# Side-chain changes in a nanobody against a diphthamide synthase domain protein

The site on this target, a diphthamide synthase domain-containing protein from Bacteroidia, posed a mixed chemical problem. A loop rich in nonpolar side chains lay beside charged residues and part of a helix. A binder had to cover the greasy surface while supplying partners for the charges and backbone groups that it shielded from water.

Target sequence: MKAFVSWSSGKDCMHALYHFLKNPENQAVCLLNMSGEGNGQPHSHGISSAMIRKQAARLNIPLLQKTTSRGNYEKNMKEAIARLKSEGVDAGVFGDIYLQEHRTWIERVCGEAGVSAVFPLWDKSTSGLMEQFITERFKTIVVSVRKEKLPKSFLGRLIDNNFLTDIHTFPATDPCGENGEYHTFVFDGPLFVAPILFEKGDITEDDKHWFLDIK

Starting nanobody (VHH) sequence: QVQLVESGGGLVQAGGSLRLACIASGRTSSLYTMAWFRQAPGKEREFVAAINLSSGNTYYGESVKGRFTISRDNAKNTVYLQMNRLKPEDTAVYFCAAIVVVVRNPARPLAYDFWGQGTQVTVSS

Modelled complex:
């Protein structure tokens, strides 16, 4: 199966890619990154287009970045998928875990563009996925934290066994952050040709989140 | 679960040869690549050689290229390392390793899911 992978630079899309590649007949031929803002600014998740390009280079997988606005997201996604389908892609891989409304939307969009949707992480225990991800040796940093869900001290932490132990003390928070409790950047792991070198930058905030800049 | 067992290590004089073997057991059908790494005292693990079990493609570290040959016997779930023209600098513990996912850089220890216990190779001058 030749697939594009829906790409955000975080742990879930990385983990979905990893599981997809466990079948030797599967090929991840493109990372598809849909920027939700038309100006390319990294403020909402703290990850620049440049960092995502560096990540794709370290994975040695081609990257397709599409800047899109709210009103044209689906149109631009379908156009990207149609182009990839004409180049031999027959599936898209998505890191979604349990939000059915997201899955339903993805399956419709992919079906209308003539590709299948694959969800390697779907309906698995989120604590179990975190344990697997850590055991699989991915190196990951927390780059955003939702104020009502987790303390500021979670910002800039590495995803390790201590992180998993600590996040379990917050029972209203999903360990994988599927409801936006936190976001991550993966900078090393088994699929990387070399680690991504970066520096921690400024901490910023809005009324709902803390963000860590990385550069 | 995969288990890797190395054999064939020992003492050899400079210029000599040894053949290492690594036998895989357990869920071996999931393996894509097997490799040899080595570690001398006080040093980091160094990549020696790797082989893709499906394609037979081989990869070598610069320090061993032209002297060492990695090969496979898929029927026996075994990978071999033929080491020729051995030098004192080749003295190390040699580890067999295996991965379950296709990777771009098989020289990184981080890529490997399973490791053997190692076998000592000592090259005397």
């Amino acid at each position: 199966m030749k697939a594009f992978v829906s790409w955000s630079s975080g742990k879930d899309c990385m983990h979905a890619l990893y599981h997809f590649l466990k079948n030797p007949e599967n090929q991840a031929v493109c990372l598809l990154n849909m920027s939700g803002e038309g100006n390319g600014q990294p403020h909402s998740h703290g990850i620049s287009s440049a960092m995502i390009r560096k990540q794709a280079a370290r994975l040695n997988i081609p990257l397709l970045q599409k800047t899109t606005s709210r009103g044209n997201y689906e149109k631009n996604m379908k156009e990207a998928i149609a182009r990839l389908k004409s180049e031999g892609v027959d599936a898209g891989v998505f890191g979604d875990i349990y939000l059915q409304e997201h899955r339903t939307w993805i399956e419709r969009v992919c079906g209308e563009a003539g590709v299948s949707a694959v969800f390697p992480l779907w309906d698995k225990s989120t604590s179990g996925l975190m344990e697997q991800f850590i055991t699989e040796r991915f190196k990951t940093i927390v780059v955003s934290v939702r104020k009502e869900k987790l303390p500021k001290s979670f910002l800039g932490r590495l995803i390790d066994n201590n992180f998993l132990t600590d996040i379990h003390t917050f029972p209203a928070t999903d360990p994988c952050g599927e409801n936006g409790e936190y976001h991550t950047f993966v900078f090393d792991g088994p699929l990387f040709v070399a680690p991504i070198l970066f520096e921690k930058g400024d901490i910023t905030e809005d009324d709902k989140h803390w963000f860590l800049d990385i550069k | 679960q995969v288990q890797l067992v190395e054999s064939g290590g020992g003492l050899v004089q400079a210029g000599g040869s040894l053949r290492l073997a690594c036998i895989a057991s357990g869920r071996t059908s999931s393996l894509y690549t097997m490799a040899w790494f080595r570690q001398a005292p006080g040093k980091e693990r160094e990549f020696v050689a790797a082989i893709n079990l499906s394609s037979g493609n081989t990869y070598y570290g610069e320090s061993v290229k032209g002297r060492f040959t990695i090969s496979r016997d898929n029927a026996k779930n075994t990978v071999y390392l033929q080491m020729n023209r051995l030098k004192p600098e080749d003295t190390a513990v040699y580890f067999c390793a295996a991965i379950v996912v296709v990777v771009r850089n098989p020289a990184r220890p981080l890529a490997y899911d399973f490791w053997g216990q190692g076998t000592q190779v000592t090259v005397s001058s």

All structures here were modeled, and every effect on binding was a prediction drawn from them rather than a measurement. Residues were numbered sequentially along each chain, without an antibody numbering scheme.

The starting nanobody engaged the target mainly through CDR3. Its Val101 lay against the target helix, while Arg104, Asn105 and Arg108 gathered around target Val193 in the nonpolar loop. Binder Leu110 and Asp113 met target Arg137, and Tyr32 of CDR1 rested on target Pro24. Each variant was made from the best design so far, called the baseline, and compared with it.

## N105Y

N105Y in CDR3 gave a poorer predicted binder than the baseline. Binder Asn105 had packed against target Val193 and hydrogen-bonded to its backbone. Tyrosine probably could not reproduce the bond made by that short amide, although the variant's pose was too uncertain to show what the ring did. The change was dropped.

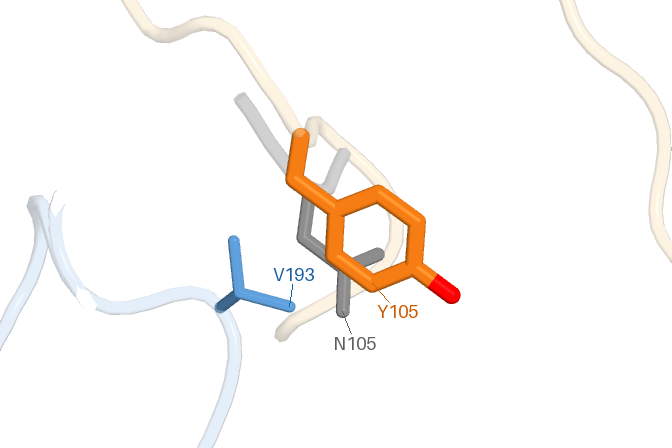
N105Y beside target Val193, with the old side chain in gray, the new one in orange and the target's residues in blue. Only one of the repeated predictions is pictured each time, with dashes for its possible hydrogen bonds; a bond that most other predictions lack is treated as absent in the text.

## N105Q

N105Q sharply weakened predicted binding. Glutamine kept the amide with which binder Asn105 had reached the backbone of target Val193, but carried it one methylene farther out. No reliable pose emerged. The result suggested that the amide's placement mattered as well as its presence, and asparagine stayed.

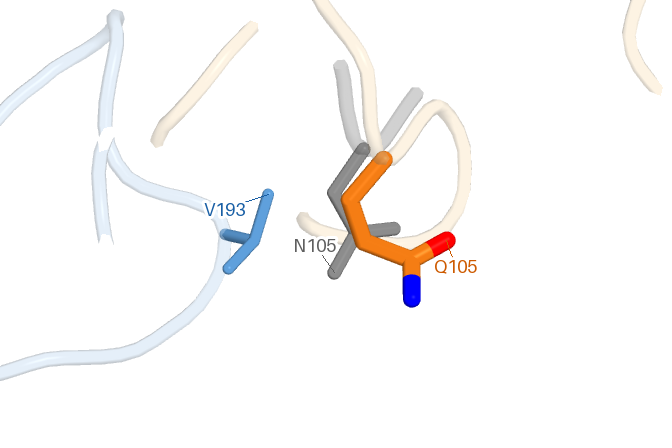
N105Q beside target Val193.

## R104N, N105H and L110G

Together, R104N, N105H and L110G were expected to weaken binding greatly. In the baseline, binder Arg104 lay against target Asn60 and Val193, next to the hydrogen bond from binder Asn105. Binder Leu110 covered target Arg137 and Gly189. Glycine removed that covering side chain and may have loosened CDR3, but the new contacts were unresolved and no single change could be blamed. None was kept.

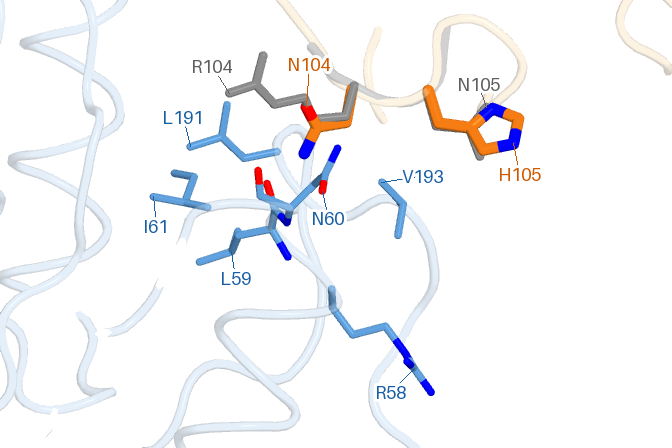
R104N and N105H laid onto the baseline pose, with target Arg58, Leu59, Asn60, Ile61, Leu191 and Val193.

## N105F

N105F made a poorer binder than the baseline in the prediction and was set aside. Phenylalanine offered a nonpolar ring to target Val193 but nothing to replace the side-chain hydrogen bond of binder Asn105. The variant could not be placed with confidence. Both aromatic replacements fared less badly than glutamine, so size alone did not explain the losses at this position.

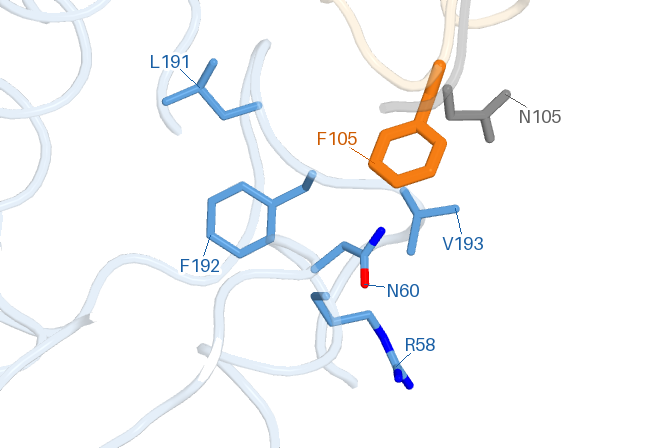
N105F among target Arg58, Asn60, Leu191, Phe192 and Val193.

## R108T

R108T severely weakened binding in the model. Binder Arg108 had formed a salt bridge with target Asp188, hydrogen-bonded to the backbone of target Phe192 and lain along target Val193 and Ala194. Threonine, short and neutral, presumably could replace neither the charged tip nor the long stem. The variant had no dependable pose, and arginine was retained.

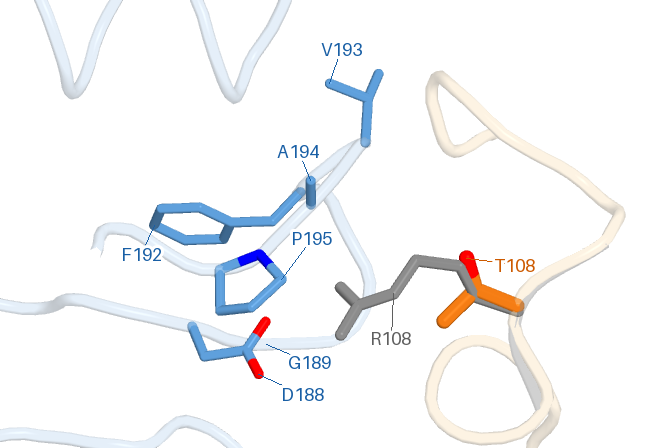
R108T laid onto the baseline pose, with target Asp188, Gly189, Phe192, Val193, Ala194 and Pro195.

## V102L, L110Y and Y112L

V102L, L110Y and Y112L were expected to weaken binding by a wide margin and were discarded. Binder Val102 had only grazed target Leu21 and Leu191, as binder Tyr112 had target Arg137. Binder Leu110 was more engaged, packing against Arg137 and bonding to it through its own backbone. A tyrosine there might have crowded that arrangement, but the uncertain structure left the cause open.

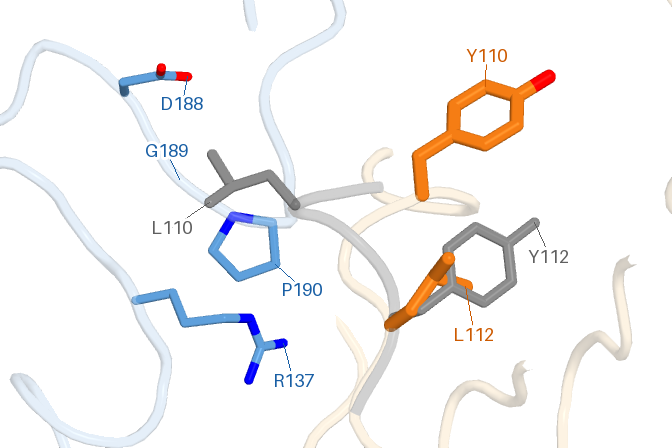
L110Y and Y112L superposed on the baseline pose, near target Arg137, Asp188, Gly189 and Pro190.

## Y32W, V102T and Y112F

With Y32W, V102T and Y112F, the nanobody was predicted to be a far poorer binder than the baseline. The changes enlarged the CDR1 ring resting on target Pro24 and added or removed a hydroxyl at CDR3 positions that scarcely met the target. No trustworthy pose showed which of these mattered, and the baseline stood.

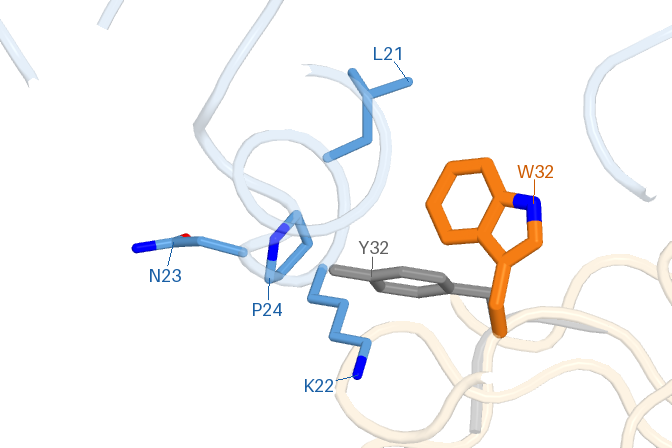
Y32W superposed on the baseline pose, near target Leu21, Lys22, Asn23 and Pro24.

## V100W, V102W and R104T

V100W, V102W and R104T greatly weakened computed binding and were not kept. Binder Val100 had brushed target Tyr18 and Lys22, and binder Val102 had brushed target Leu21 and Leu191. Such light contact need not have meant there was room for tryptophan. Threonine also shortened the side chain that had reached target Asn60. These possible costs could not be separated, and the pose was unresolved.

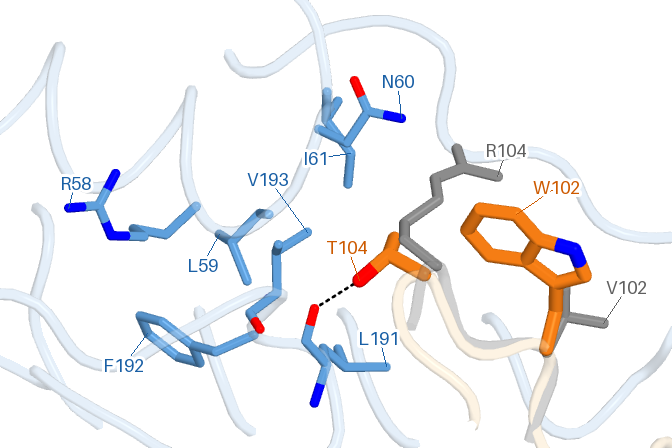
R104T and V102W with target Arg58 to Ile61 and Leu191 to Val193.

## V101M, N105Y and L110E

V101M, N105Y and L110E were expected to weaken binding severely. Binder Val101 had nestled against target Tyr18, Leu21 and Lys22, and methionine was longer and more flexible. Glutamate at binder position 110 could in principle have paired with target Arg137, but no credible pose supported this. The set included N105Y, already unfavorable alone, and said little about either other change individually. It was dropped.

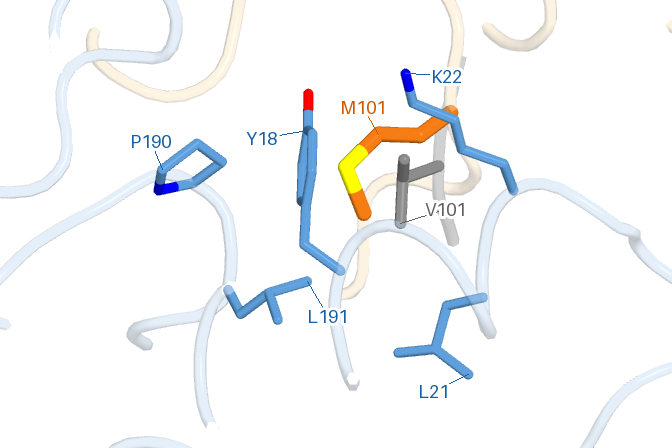
V101M with target Tyr18, Leu21, Lys22, Pro190 and Leu191.

## Y112W

Y112W produced a far poorer predicted binder than the baseline. Binder Tyr112 had made only glancing contact with target Arg137, and the variant had no settled pose, so the contacts did not explain the loss. The larger ring may have disturbed the shape of CDR3 itself. Tyrosine stayed.

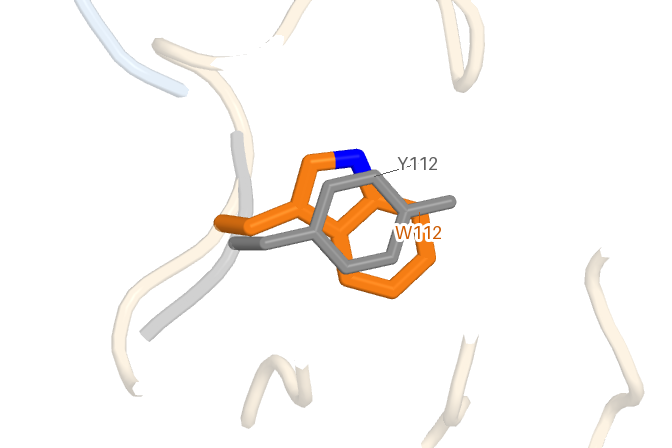
Y112W, with no target residue close enough to be drawn.

## R108N, L110I and D113H

R108N, L110I and D113H strongly weakened modeled binding and were rejected. Binder Arg108 had paired with target Asp188, while binder Asp113 had paired with target Arg137 and hydrogen-bonded to target Tyr18. Removing the charged partners from these salt bridges was a plausible cause. The new contacts were uncertain, however, and the effect of isoleucine could not be read separately.

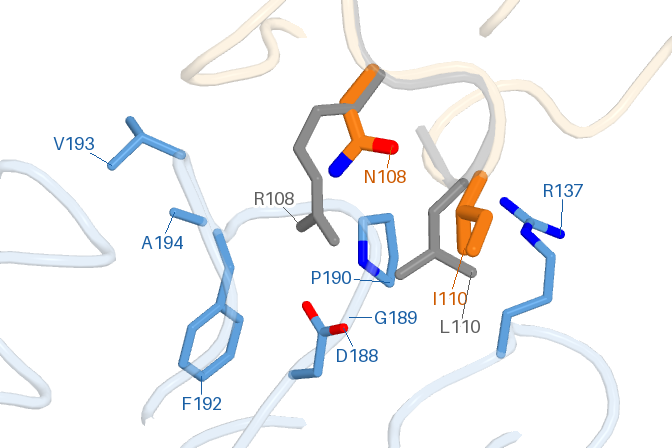
R108N and L110I laid onto the baseline pose, with target residues including Arg137, Asp188, Gly189 and Phe192.

## L110F, Y112F and D113S

L110F, Y112F and D113S were expected to weaken binding greatly. All three original binder residues bordered target Arg137. Serine could not supply the charge of Asp113, and phenylalanine may have fitted less well than Leu110 over target Arg137 and Gly189. Without a reliable pose these remained inferences, and the starting design remained the baseline.

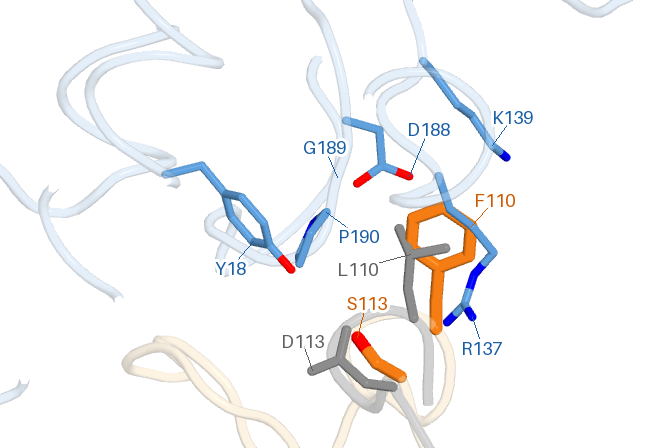
L110F and D113S with target Tyr18, Arg137, Lys139, Asp188, Gly189 and Pro190.

## R104P

R104P gave a far better predicted binder than the baseline. Binder Arg104 had leaned on target Asn60 and Val193 without forming a salt bridge. Proline gave up Asn60, kept Val193 and gained target Leu191. Its compact hydrocarbon ring probably suited this nonpolar patch, and its restricted backbone may have steadied CDR3 beside binder Asn105. The variant became the baseline.

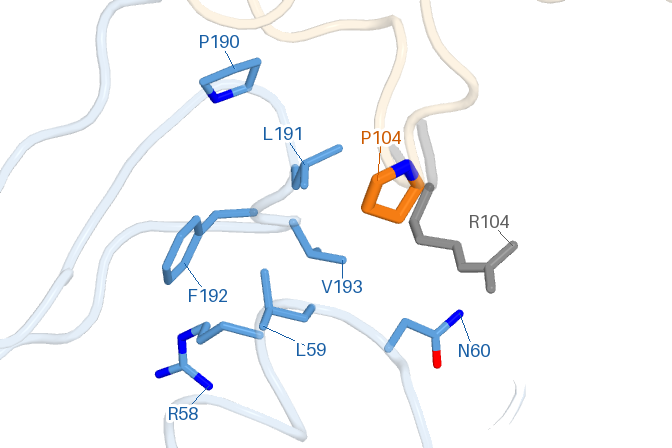
R104P with target Arg58 to Asn60 and Pro190 to Val193.

## V102Q

V102Q, added to the Pro104 baseline, improved predicted binding. Like the valine before it, binder Gln102 only skimmed target Leu191, so its own contacts did not explain the gain. Elsewhere, binder Leu110 came to rest against target Pro190. A polar side chain may have suited this lightly engaged position, or CDR3 may have shifted a little. The change was carried forward.

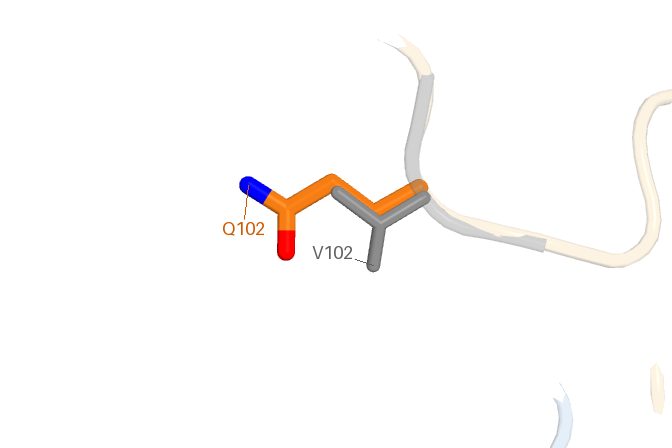
V102Q, with no target residue near enough to be shown.

## V103I

V103I was expected to weaken binding relative to the baseline carrying Pro104 and Gln102. Both valine and isoleucine at this CDR3 position hardly reached target Pro190. Binder Val100 gained packing against target Lys22, and the backbones of binder Ala111 and Tyr112 gained hydrogen bonds to target Arg137. These added contacts did not account for the poorer outcome, and valine was kept.

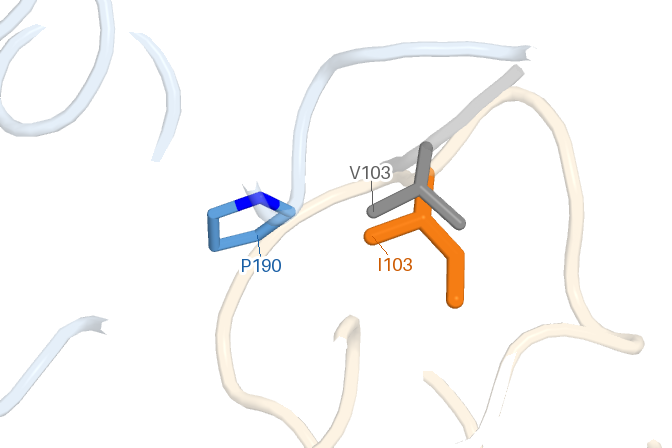
V103I beside target Pro190.

## V103G

V103G yielded a poorer modeled binder than the baseline and was dropped. Glycine made only faint contact with target Pro190 and Leu191, and binder Leu110 lost its packing against Pro190. Since both a larger and a smaller residue had fared worse, binder Val103 may have been well sized to support the loop's shape despite its slight contact with the target.

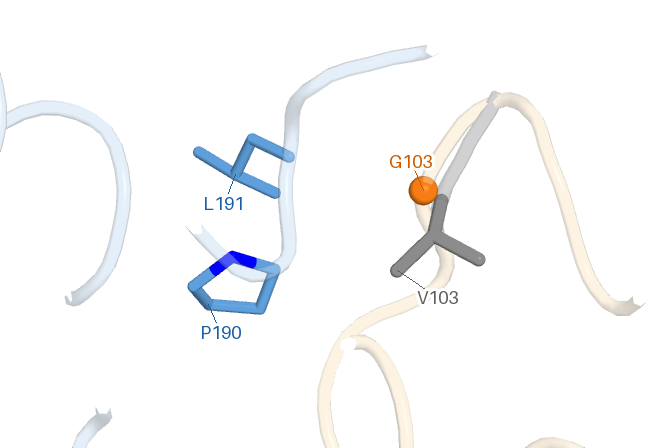
V103G beside target Pro190 and Leu191.

## Y32N, I99A and L110I

Y32N, I99A and L110I together improved computed binding. In CDR1, Asn32 only brushed target Pro24, where tyrosine had packed. Binder position 99 had no steady target contact before or after. Binder Ile110 kept its backbone hydrogen bond to target Arg137 and its packing against Arg137 and Gly189, but lost target Pro190. Meanwhile, binder Val100 settled against target Lys22.

The smaller side chains at binder positions 32 and 99 may have let the loops sit differently, though no change could be credited alone. L110I had also appeared in a much poorer variant, which showed how little a grouped result said about one member. All three changes were kept.

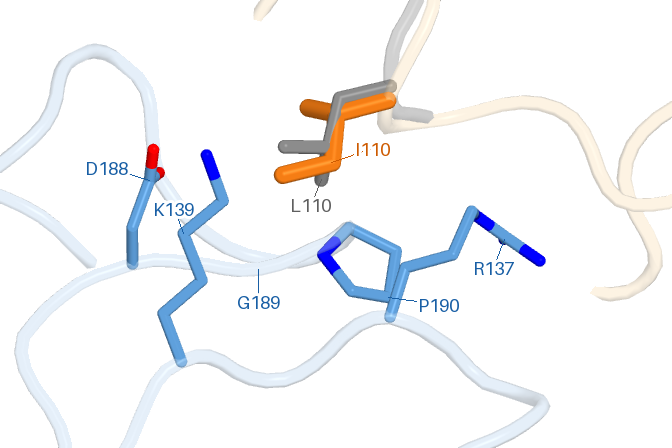
L110I with target Arg137, Lys139, Asp188, Gly189 and Pro190.

## The resulting design

The best design carried Y32N, I99A, V102Q, R104P and L110I. It was predicted to bind far better than the starting nanobody, and its interface was modeled with confidence.

Final sequence: QVQLVESGGGLVQAGGSLRLACIASGRTSSLNTMAWFRQAPGKEREFVAAINLSSGNTYYGESVKGRFTISRDNAKNTVYLQMNRLKPEDTAVYFCAAAVVQVPNPARPIAYDFWGQGTQVTVSS

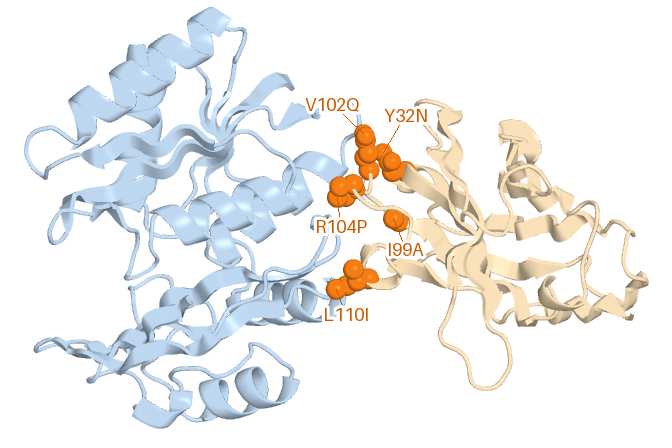
The whole final complex, with the target in pale blue, the binder in pale orange and the side chains that differ from the start as orange spheres.

## What the predictions favored

The predictions favored a CDR3 that combined compact nonpolar side chains with well-placed polar ones. Binder Val100 and Val101 lay on the target helix, Pro104 covered target Leu191 and Val193, and leucine or isoleucine at binder position 110 covered target Arg137 and Gly189. Proline at 104 gave the largest predicted gain from a single change.

On the polar side, they favored a short amide at binder position 105 for the backbone of target Val193, and a long cation at 108 for target Asp188 and the Phe192 backbone. An acid at binder position 113, facing target Arg137 and Tyr18, also appeared useful, although it was never changed alone. At the binder's lightly engaged positions, the models preferred Gln102, Val103 and Tyr112.

The predictions argued against lengthening Asn105 or making it aromatic, trading Arg108 for a short neutral residue, resizing Val103 and enlarging Tyr112. Every variant that introduced a bulkier aromatic side chain was predicted to bind worse, though many carried other changes too. Close fit and intact polar partnerships seemed to count for more on this surface than added bulk.